The starting design is a minibinder of 70 residues, and it meets its target mostly through three neighboring strands. The target is a ketosteroid isomerase-related protein from Actinomycetes. Every structure and outcome here is computed, not measured, so real binding could turn out differently.

Target sequence: MSAIRTTITPADVAHRWAAAWSAPTPDAFVDLYAEDGEYFDVTFGVRRRGHDLIATRHRLWHAAVSDCGMTVDDVHTGDGFVVVEVTGRGTFSGDDLGGGKMKATGKPFSGRSVAVLVLNPELEIVSCREYYDRAVMPGGAATPFGE
Starting binder sequence: MIYEIYDYFKEGKEYIVVVAIRDENGEADEYLFKAKSKEQLKKVFKIIEESDKKNVKKEDLFKLVKEVLK

The binder's strand 3 pairs with a target strand through backbone hydrogen bonds from Ala28 to the target's Gly45 and Arg47, and from Glu30 to Arg47. This edge is rich in charge: binder Glu27 and Asp29 form salt bridges with the target's Arg47, and Glu30 forms one with Arg48. Strand 1 crosses a greasier patch, where binder Phe9 rests on the target's Thr56 and Leu60, Tyr6 touches Val46, and Glu11 pairs with Arg59. On strand 2, Arg22 hydrogen-bonds to the backbone of the target's Phe44. This is the first working design.

Imagine a version of this binder that differs from the working design only by two strand 3 mutations, lysine in place of Glu27 and aspartate in place of Glu30. How would its affinity for the target compare?

Result: Far lower predicted affinity, so the working design stays. Glu27 lies against the target's Phe40 and pairs with Arg47; Glu30 touches Val46, Arg48 and Leu53. The model places neither replacement with confidence. Lysine probably repels Arg47, but the pair cannot be split into separate effects.

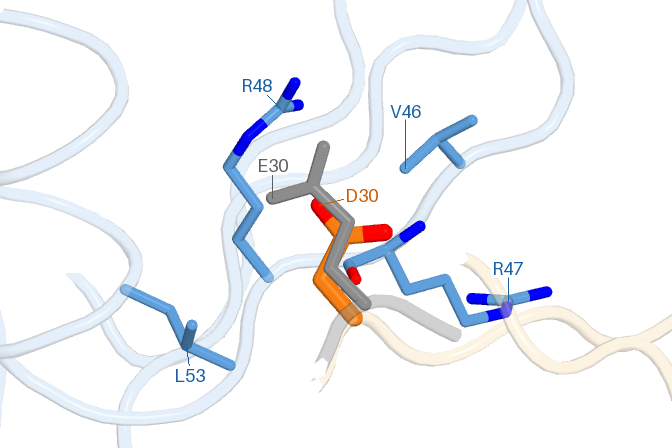
Close-up of aspartate in place of Glu30, near the target's Val46, Arg47, Arg48 and Leu53; the old side chain is gray, the new one orange and the target's residues blue. The close-ups each come from a single predicted structure, whose polar contacts are dashed; only those that persist from model to model count as bonds in the text.

Will the target be bound less tightly after asparagine in place of Ala20, on strand 2?

Result: No, more tightly, by prediction, and this variant becomes the working design. Ala20 has no steady contact with the target, whereas Asn20 rests on Val46. Nearby, binder Tyr6 leaves Val46 for Leu60 and Gly98, while Asp7 loses its contacts with Gly98. The larger side chain likely helps by covering target surface that alanine cannot reach.

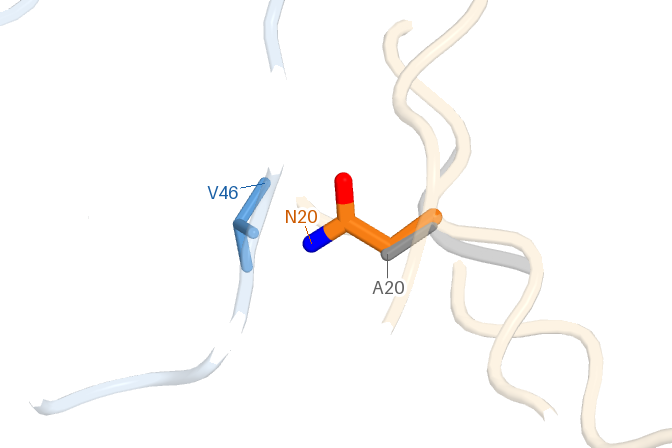
Close-up of asparagine in place of Ala20, with the target's Val46.

Is leucine in place of Tyr6, on strand 1, expected to increase the affinity of the binder for the target?

Result: No; a large decrease is expected, and the mutation is dropped. In the working design Tyr6 lies on the target's Leu60 and Gly98, and its backbone hydrogen-bonds to Gly99. Leucine has no reliable modelled position. It is greasy too, so the contacts alone don't say why it fares so badly.

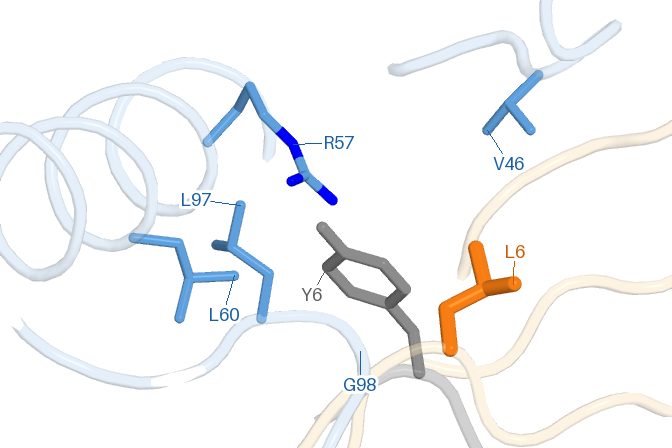
Close-up of leucine in place of Tyr6, with the target's Val46, Arg57, Leu60, Leu97 and Gly98.

Suppose someone swapped in valine in place of Glu27, on strand 3. Would that be an upgrade for binding?

Result: No, more of a wash in the predictions; the working design is unchanged. Glu27 touches the target's Phe40 and forms a salt bridge with Arg47. Valine gives up the charge but still lies against both residues, and that nonpolar contact may make up for the lost salt bridge.

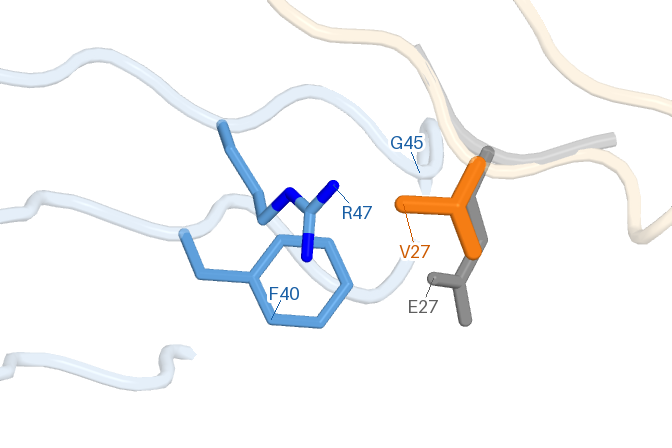
Close-up of valine in place of Glu27, with the target's Phe40, Gly45 and Arg47.

Would methionine in place of Glu11, on strand 1, hurt the binder's grip on the target?

Result: No, binding is predicted to hold steady, and the working design carries on as before. Glu11 forms a salt bridge with the target's Arg59; Met11 rests against the same arginine without any charge. Contact with the long arginine side chain may be enough here.

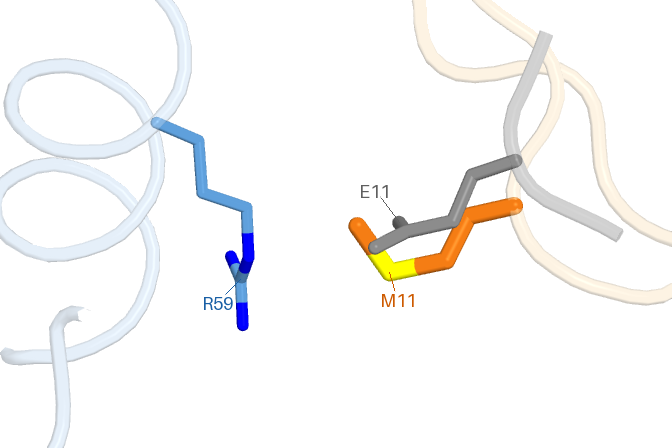
Close-up of methionine in place of Glu11, with the target's Arg59.

Would the variant with glutamate in place of Asp29, on strand 3, bind the target less well than the working design?

Result: Yes, less well, according to the model, so the mutation is not kept. Asp29 forms salt bridges with the target's Arg47 and Arg49. Glutamate has the same charge on a longer side chain, yet it makes only slight contact with Arg47. The shorter acid seems to suit this spot better.

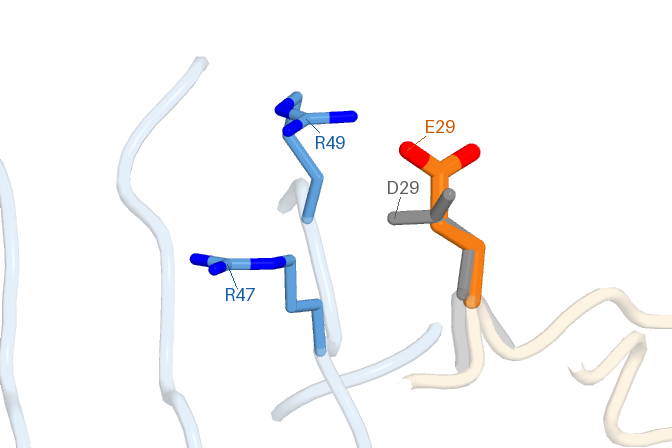
Close-up of glutamate in place of Asp29, with the target's Arg47 and Arg49.

Imagine a version that differs from the working design by leucine in place of Tyr6 and methionine in place of Leu32, which sits on strand 3. How would its affinity compare?

Result: Much lower, by prediction, and the working design stands. Leu32 normally rests on the target's Asp52 and Leu53, but here neither new side chain settles into a dependable position. Leucine at position 6 already fared this badly alone, so the step says little about methionine.

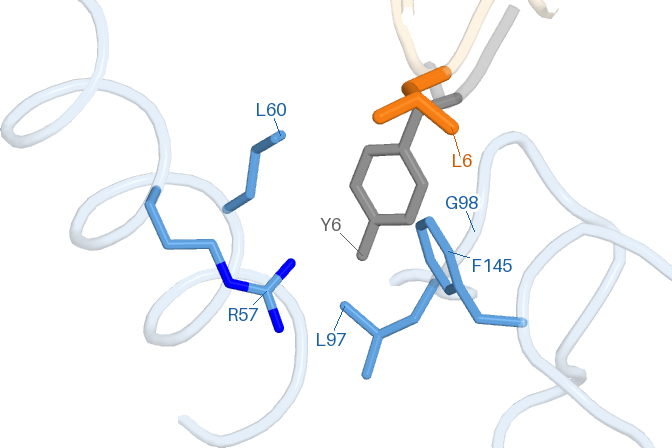
Close-up of leucine in place of Tyr6, with the target's Arg57, Leu60, Leu97, Gly98 and Phe145.

Will the target be bound less tightly after phenylalanine in place of Tyr6 and leucine in place of Asp29?

Result: Yes, far less tightly in the predictions; both mutations are left behind. Phe6 makes only faint contact with the target's Arg48, Gly98 and Gly99. Leu29 still touches Arg47 and Arg49 but cannot form their salt bridges. Either change could be to blame, and the step does not separate them.

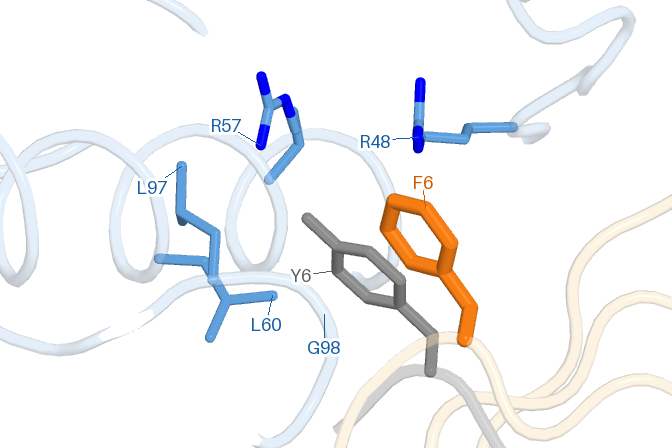
Close-up of phenylalanine in place of Tyr6, with the target's Arg48, Arg57, Leu60, Leu97 and Gly98.

Are aspartate in place of Glu27 and tyrosine in place of Glu30, together, expected to increase the affinity of the binder for the target?

Result: No; a large decrease is expected, and the working design remains. The model is unsure where either side chain goes. Aspartate keeps the charge at position 27 but is shorter, while tyrosine brings bulk and removes the charge at position 30. Which matters more is left open.

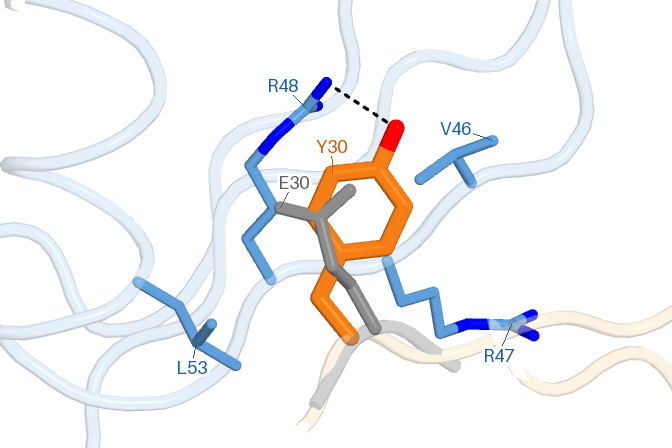
Close-up of tyrosine in place of Glu30, with the target's Val46, Arg47, Arg48 and Leu53.

Suppose someone swapped in glycine in place of Glu30. Would that be an upgrade for binding?

Result: No, a severe downgrade, by prediction, so Glu30 stays. Its side chain covers the target's Val46 and Leu53 and forms a salt bridge with Arg48. Glycine has no side chain to do any of this, which probably explains much of the loss, and its modelled placement is uncertain as well.

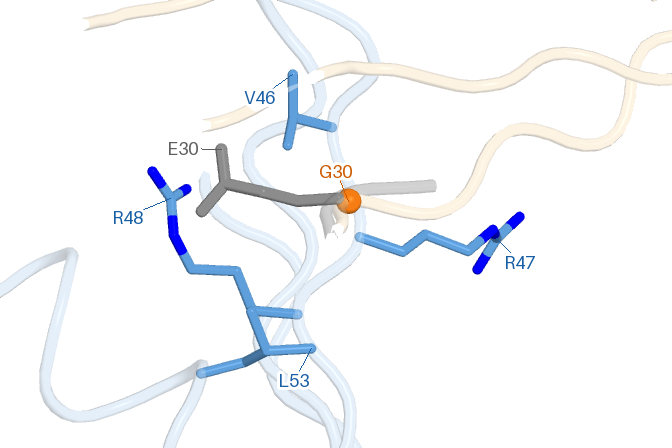
Close-up of glycine in place of Glu30, with the target's Val46, Arg47, Arg48 and Leu53.

Would glutamine in place of Tyr6 hurt the binder's grip on the target?

Result: No, binding is expected to hold steady, though with no gain to carry forward. Gln6 loses the tyrosine's contacts with the target's Leu60 and Gly98 but keeps the backbone hydrogen bond to Gly99. The aromatic ring therefore seems dispensable at this position.

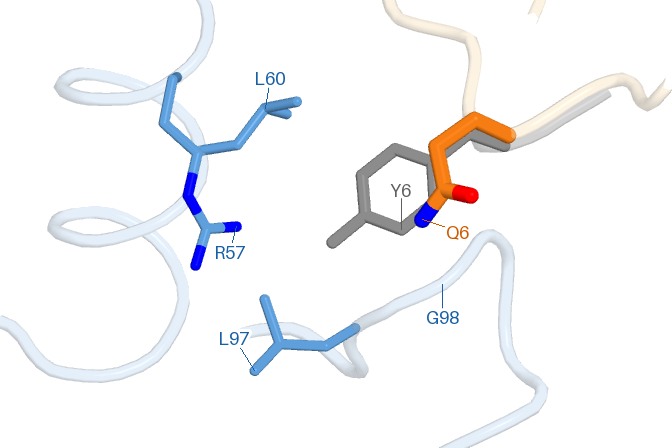
Close-up of glutamine in place of Tyr6, with the target's Arg57, Leu60, Leu97 and Gly98.

Would the variant with serine in place of Tyr6 bind the target less well than the working design?

Result: No, about as well, the model suggests, and the working design is retained. Serine also keeps the backbone hydrogen bond to the target's Gly99 while losing the ring's contacts. Even a small polar side chain appears to be tolerated here.

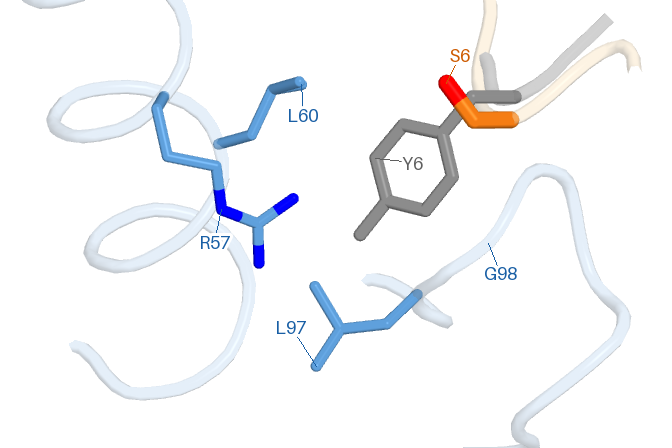
Close-up of serine in place of Tyr6, with the target's Arg57, Leu60, Leu97 and Gly98.

Imagine a version that differs from the working design only by glycine in place of Glu27. How would its affinity compare?

Result: Lower predicted affinity, so Glu27 is kept. Glycine loses both the contact with the target's Phe40 and the salt bridge with Arg47, leaving a slight touch on Gly45. Valine, which still covers Phe40 and Arg47, held steady, so having a side chain over them probably matters.

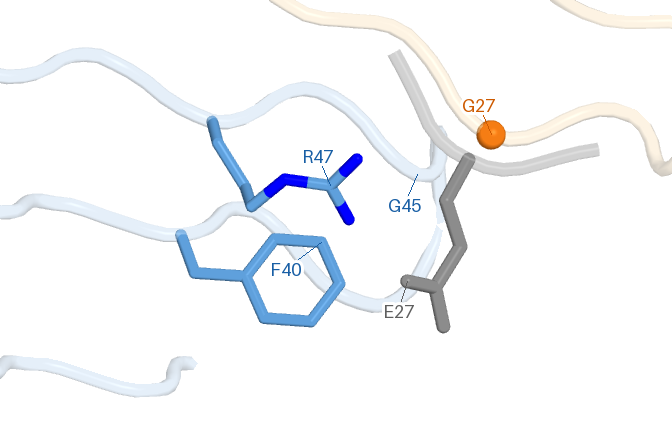
Close-up of glycine in place of Glu27, with the target's Phe40, Gly45 and Arg47.

Will the target be bound less tightly after asparagine in place of Asp29 and leucine in place of Lys34, farther along strand 3?

Result: Yes, far less tightly, by prediction, and neither mutation is adopted. Asparagine lacks the charge that pairs Asp29 with the target's Arg47 and Arg49. Lys34 had only a slight contact with Asp52. Both new side chains are placed without confidence, and their effects cannot be told apart.

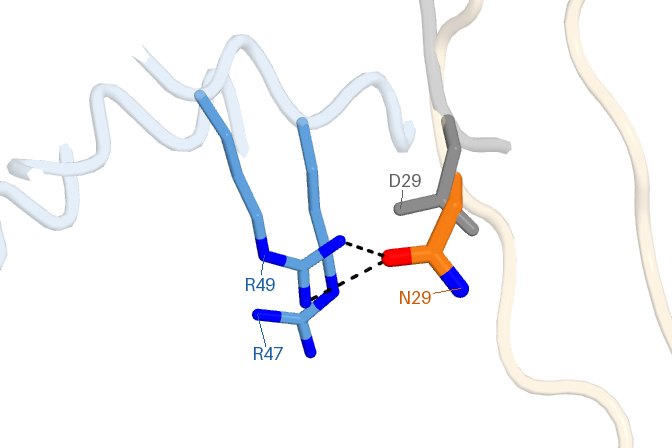
Close-up of asparagine in place of Asp29, with the target's Arg47 and Arg49.

Is lysine in place of Glu27, this time alone, expected to increase the affinity of the binder for the target?

Result: No; a large decrease is expected, and the working design holds its place. The mutation swaps a negative charge for a positive one beside the target's Arg47, so repulsion is the likely reason. The model finds no trustworthy position for the lysine.

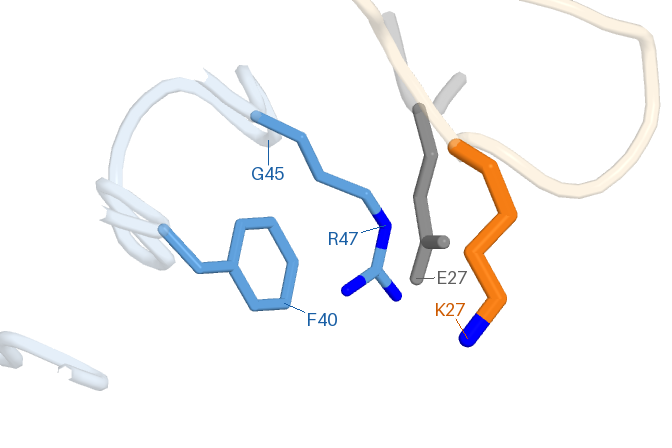
Close-up of lysine in place of Glu27, with the target's Phe40, Gly45 and Arg47.

Suppose someone swapped in lysine in place of Asp29. Would that be an upgrade for binding?

Result: No, a steep downgrade in the predictions; Asp29 remains. Its salt bridges with the target's Arg47 and Arg49 are gone, and a positive side chain now faces two arginines. Like charges probably repel, and the lysine's position is poorly defined.

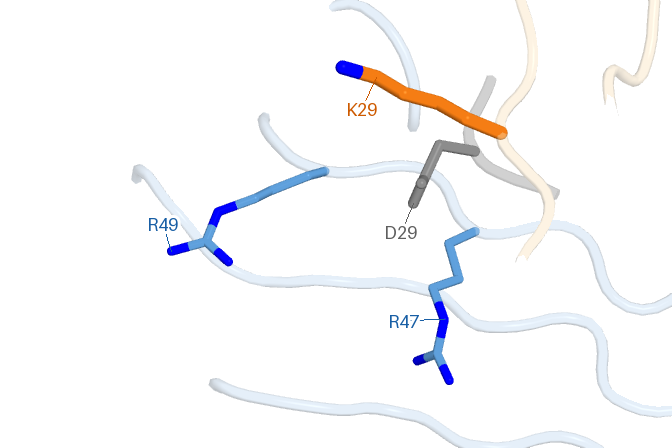
Close-up of lysine in place of Asp29, with the target's Arg47 and Arg49.

Would asparagine in place of Glu11 hurt the binder's grip on the target?

Result: No, predicted binding stays level, and the working design goes on unaltered. Asn11 has no lasting contact with the target, so the salt bridge to Arg59 is lost outright. Since methionine also made no difference, that salt bridge seems to add little.

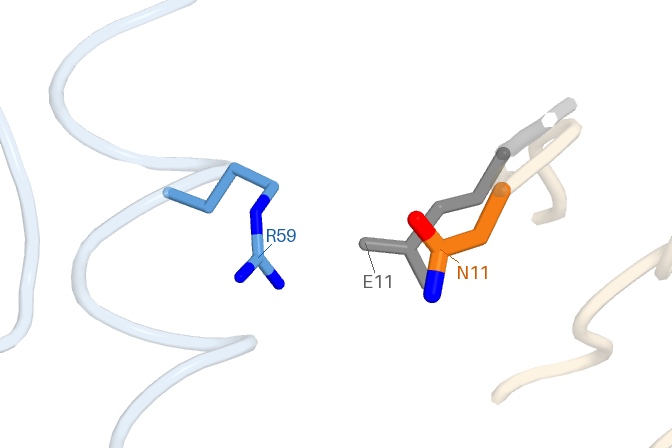
Close-up of asparagine in place of Glu11, with the target's Arg59.

Would the variant with leucine in place of Ala28, on strand 3, bind the target less well than the working design?

Result: Yes, far less well, by prediction, so alanine stays. Ala28 touches the target's Val46, and its backbone hydrogen-bonds to Gly45 and Arg47. Leucine is much bulkier and cannot be placed reliably; it is probably too large for this close strand pairing.

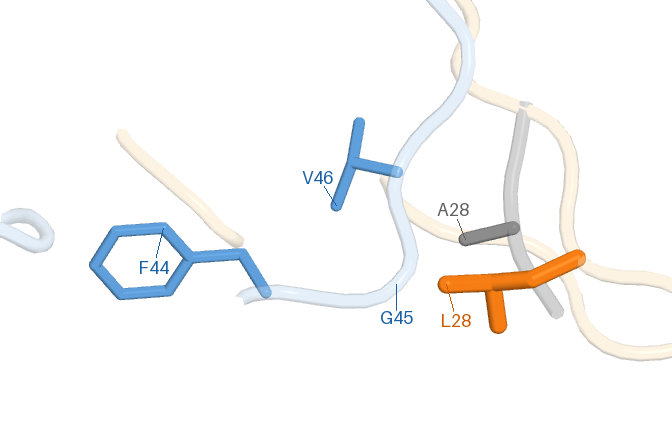
Close-up of leucine in place of Ala28, with the target's Phe44, Gly45 and Val46.

Imagine a version that differs from the working design by glutamate in place of Tyr6 and glutamine in place of Glu30. How would its affinity compare?

Result: Higher predicted affinity, and it becomes the working design. Glu6 forms a salt bridge with the target's Arg48 and keeps the backbone hydrogen bond to Gly99. Gln30 still covers Val46 and Leu53, with a hydrogen bond to Arg48 replacing the salt bridge. The acid facing Arg48 has in effect moved from position 30 to 6, but the gain belongs to the pair.

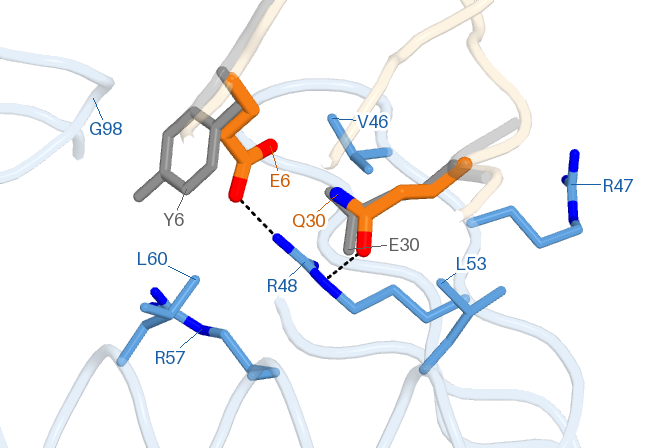
Close-up of glutamate in place of Tyr6 and glutamine in place of Glu30, with the target's Val46, Arg47, Arg48, Leu53, Arg57, Leu60 and Gly98.

That last variant is the overall best, predicted to bind far better than the starting design. It carries Glu6, Asn20 and Gln30.

Final binder sequence: MIYEIEDYFKEGKEYIVVVNIRDENGEADQYLFKAKSKEQLKKVFKIIEESDKKNVKKEDLFKLVKEVLK

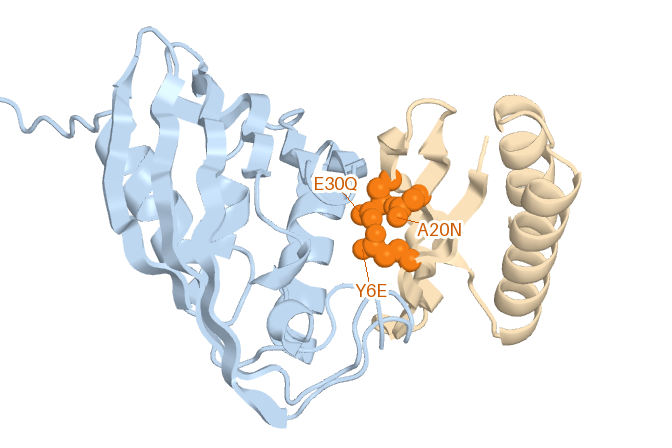
The whole final complex, with the target pale blue, the binder pale orange and the side chains that differ from the start shown as orange spheres.

What does this target want from a binder? The predictions favor a strand laid along the target's Gly45 to Arg48, with side chains suited to its arginines. Position 27 needs a side chain that covers Phe40 and Arg47: glutamate or valine serves, glycine is worse, and lysine is far worse. Position 28 favors small alanine over leucine. Position 29 favors aspartate; glutamate is weaker and lysine much weaker. Position 30 needs a side chain with reach, as glycine fails badly; glutamate works, and glutamine does too alongside Glu6.

On the other strands, position 20 gains from asparagine over alanine. Position 6 accepts tyrosine, glutamine or serine, and glutamate in the winning pair, but not leucine. Position 11 is forgiving. Phe9, on Thr56 and Leu60, and Arg22, at Phe44, stay in place throughout, so their importance is untested. Above all, the predictions advise against positive charge facing Arg47 and Arg49, and against bulk where the strands pair closely.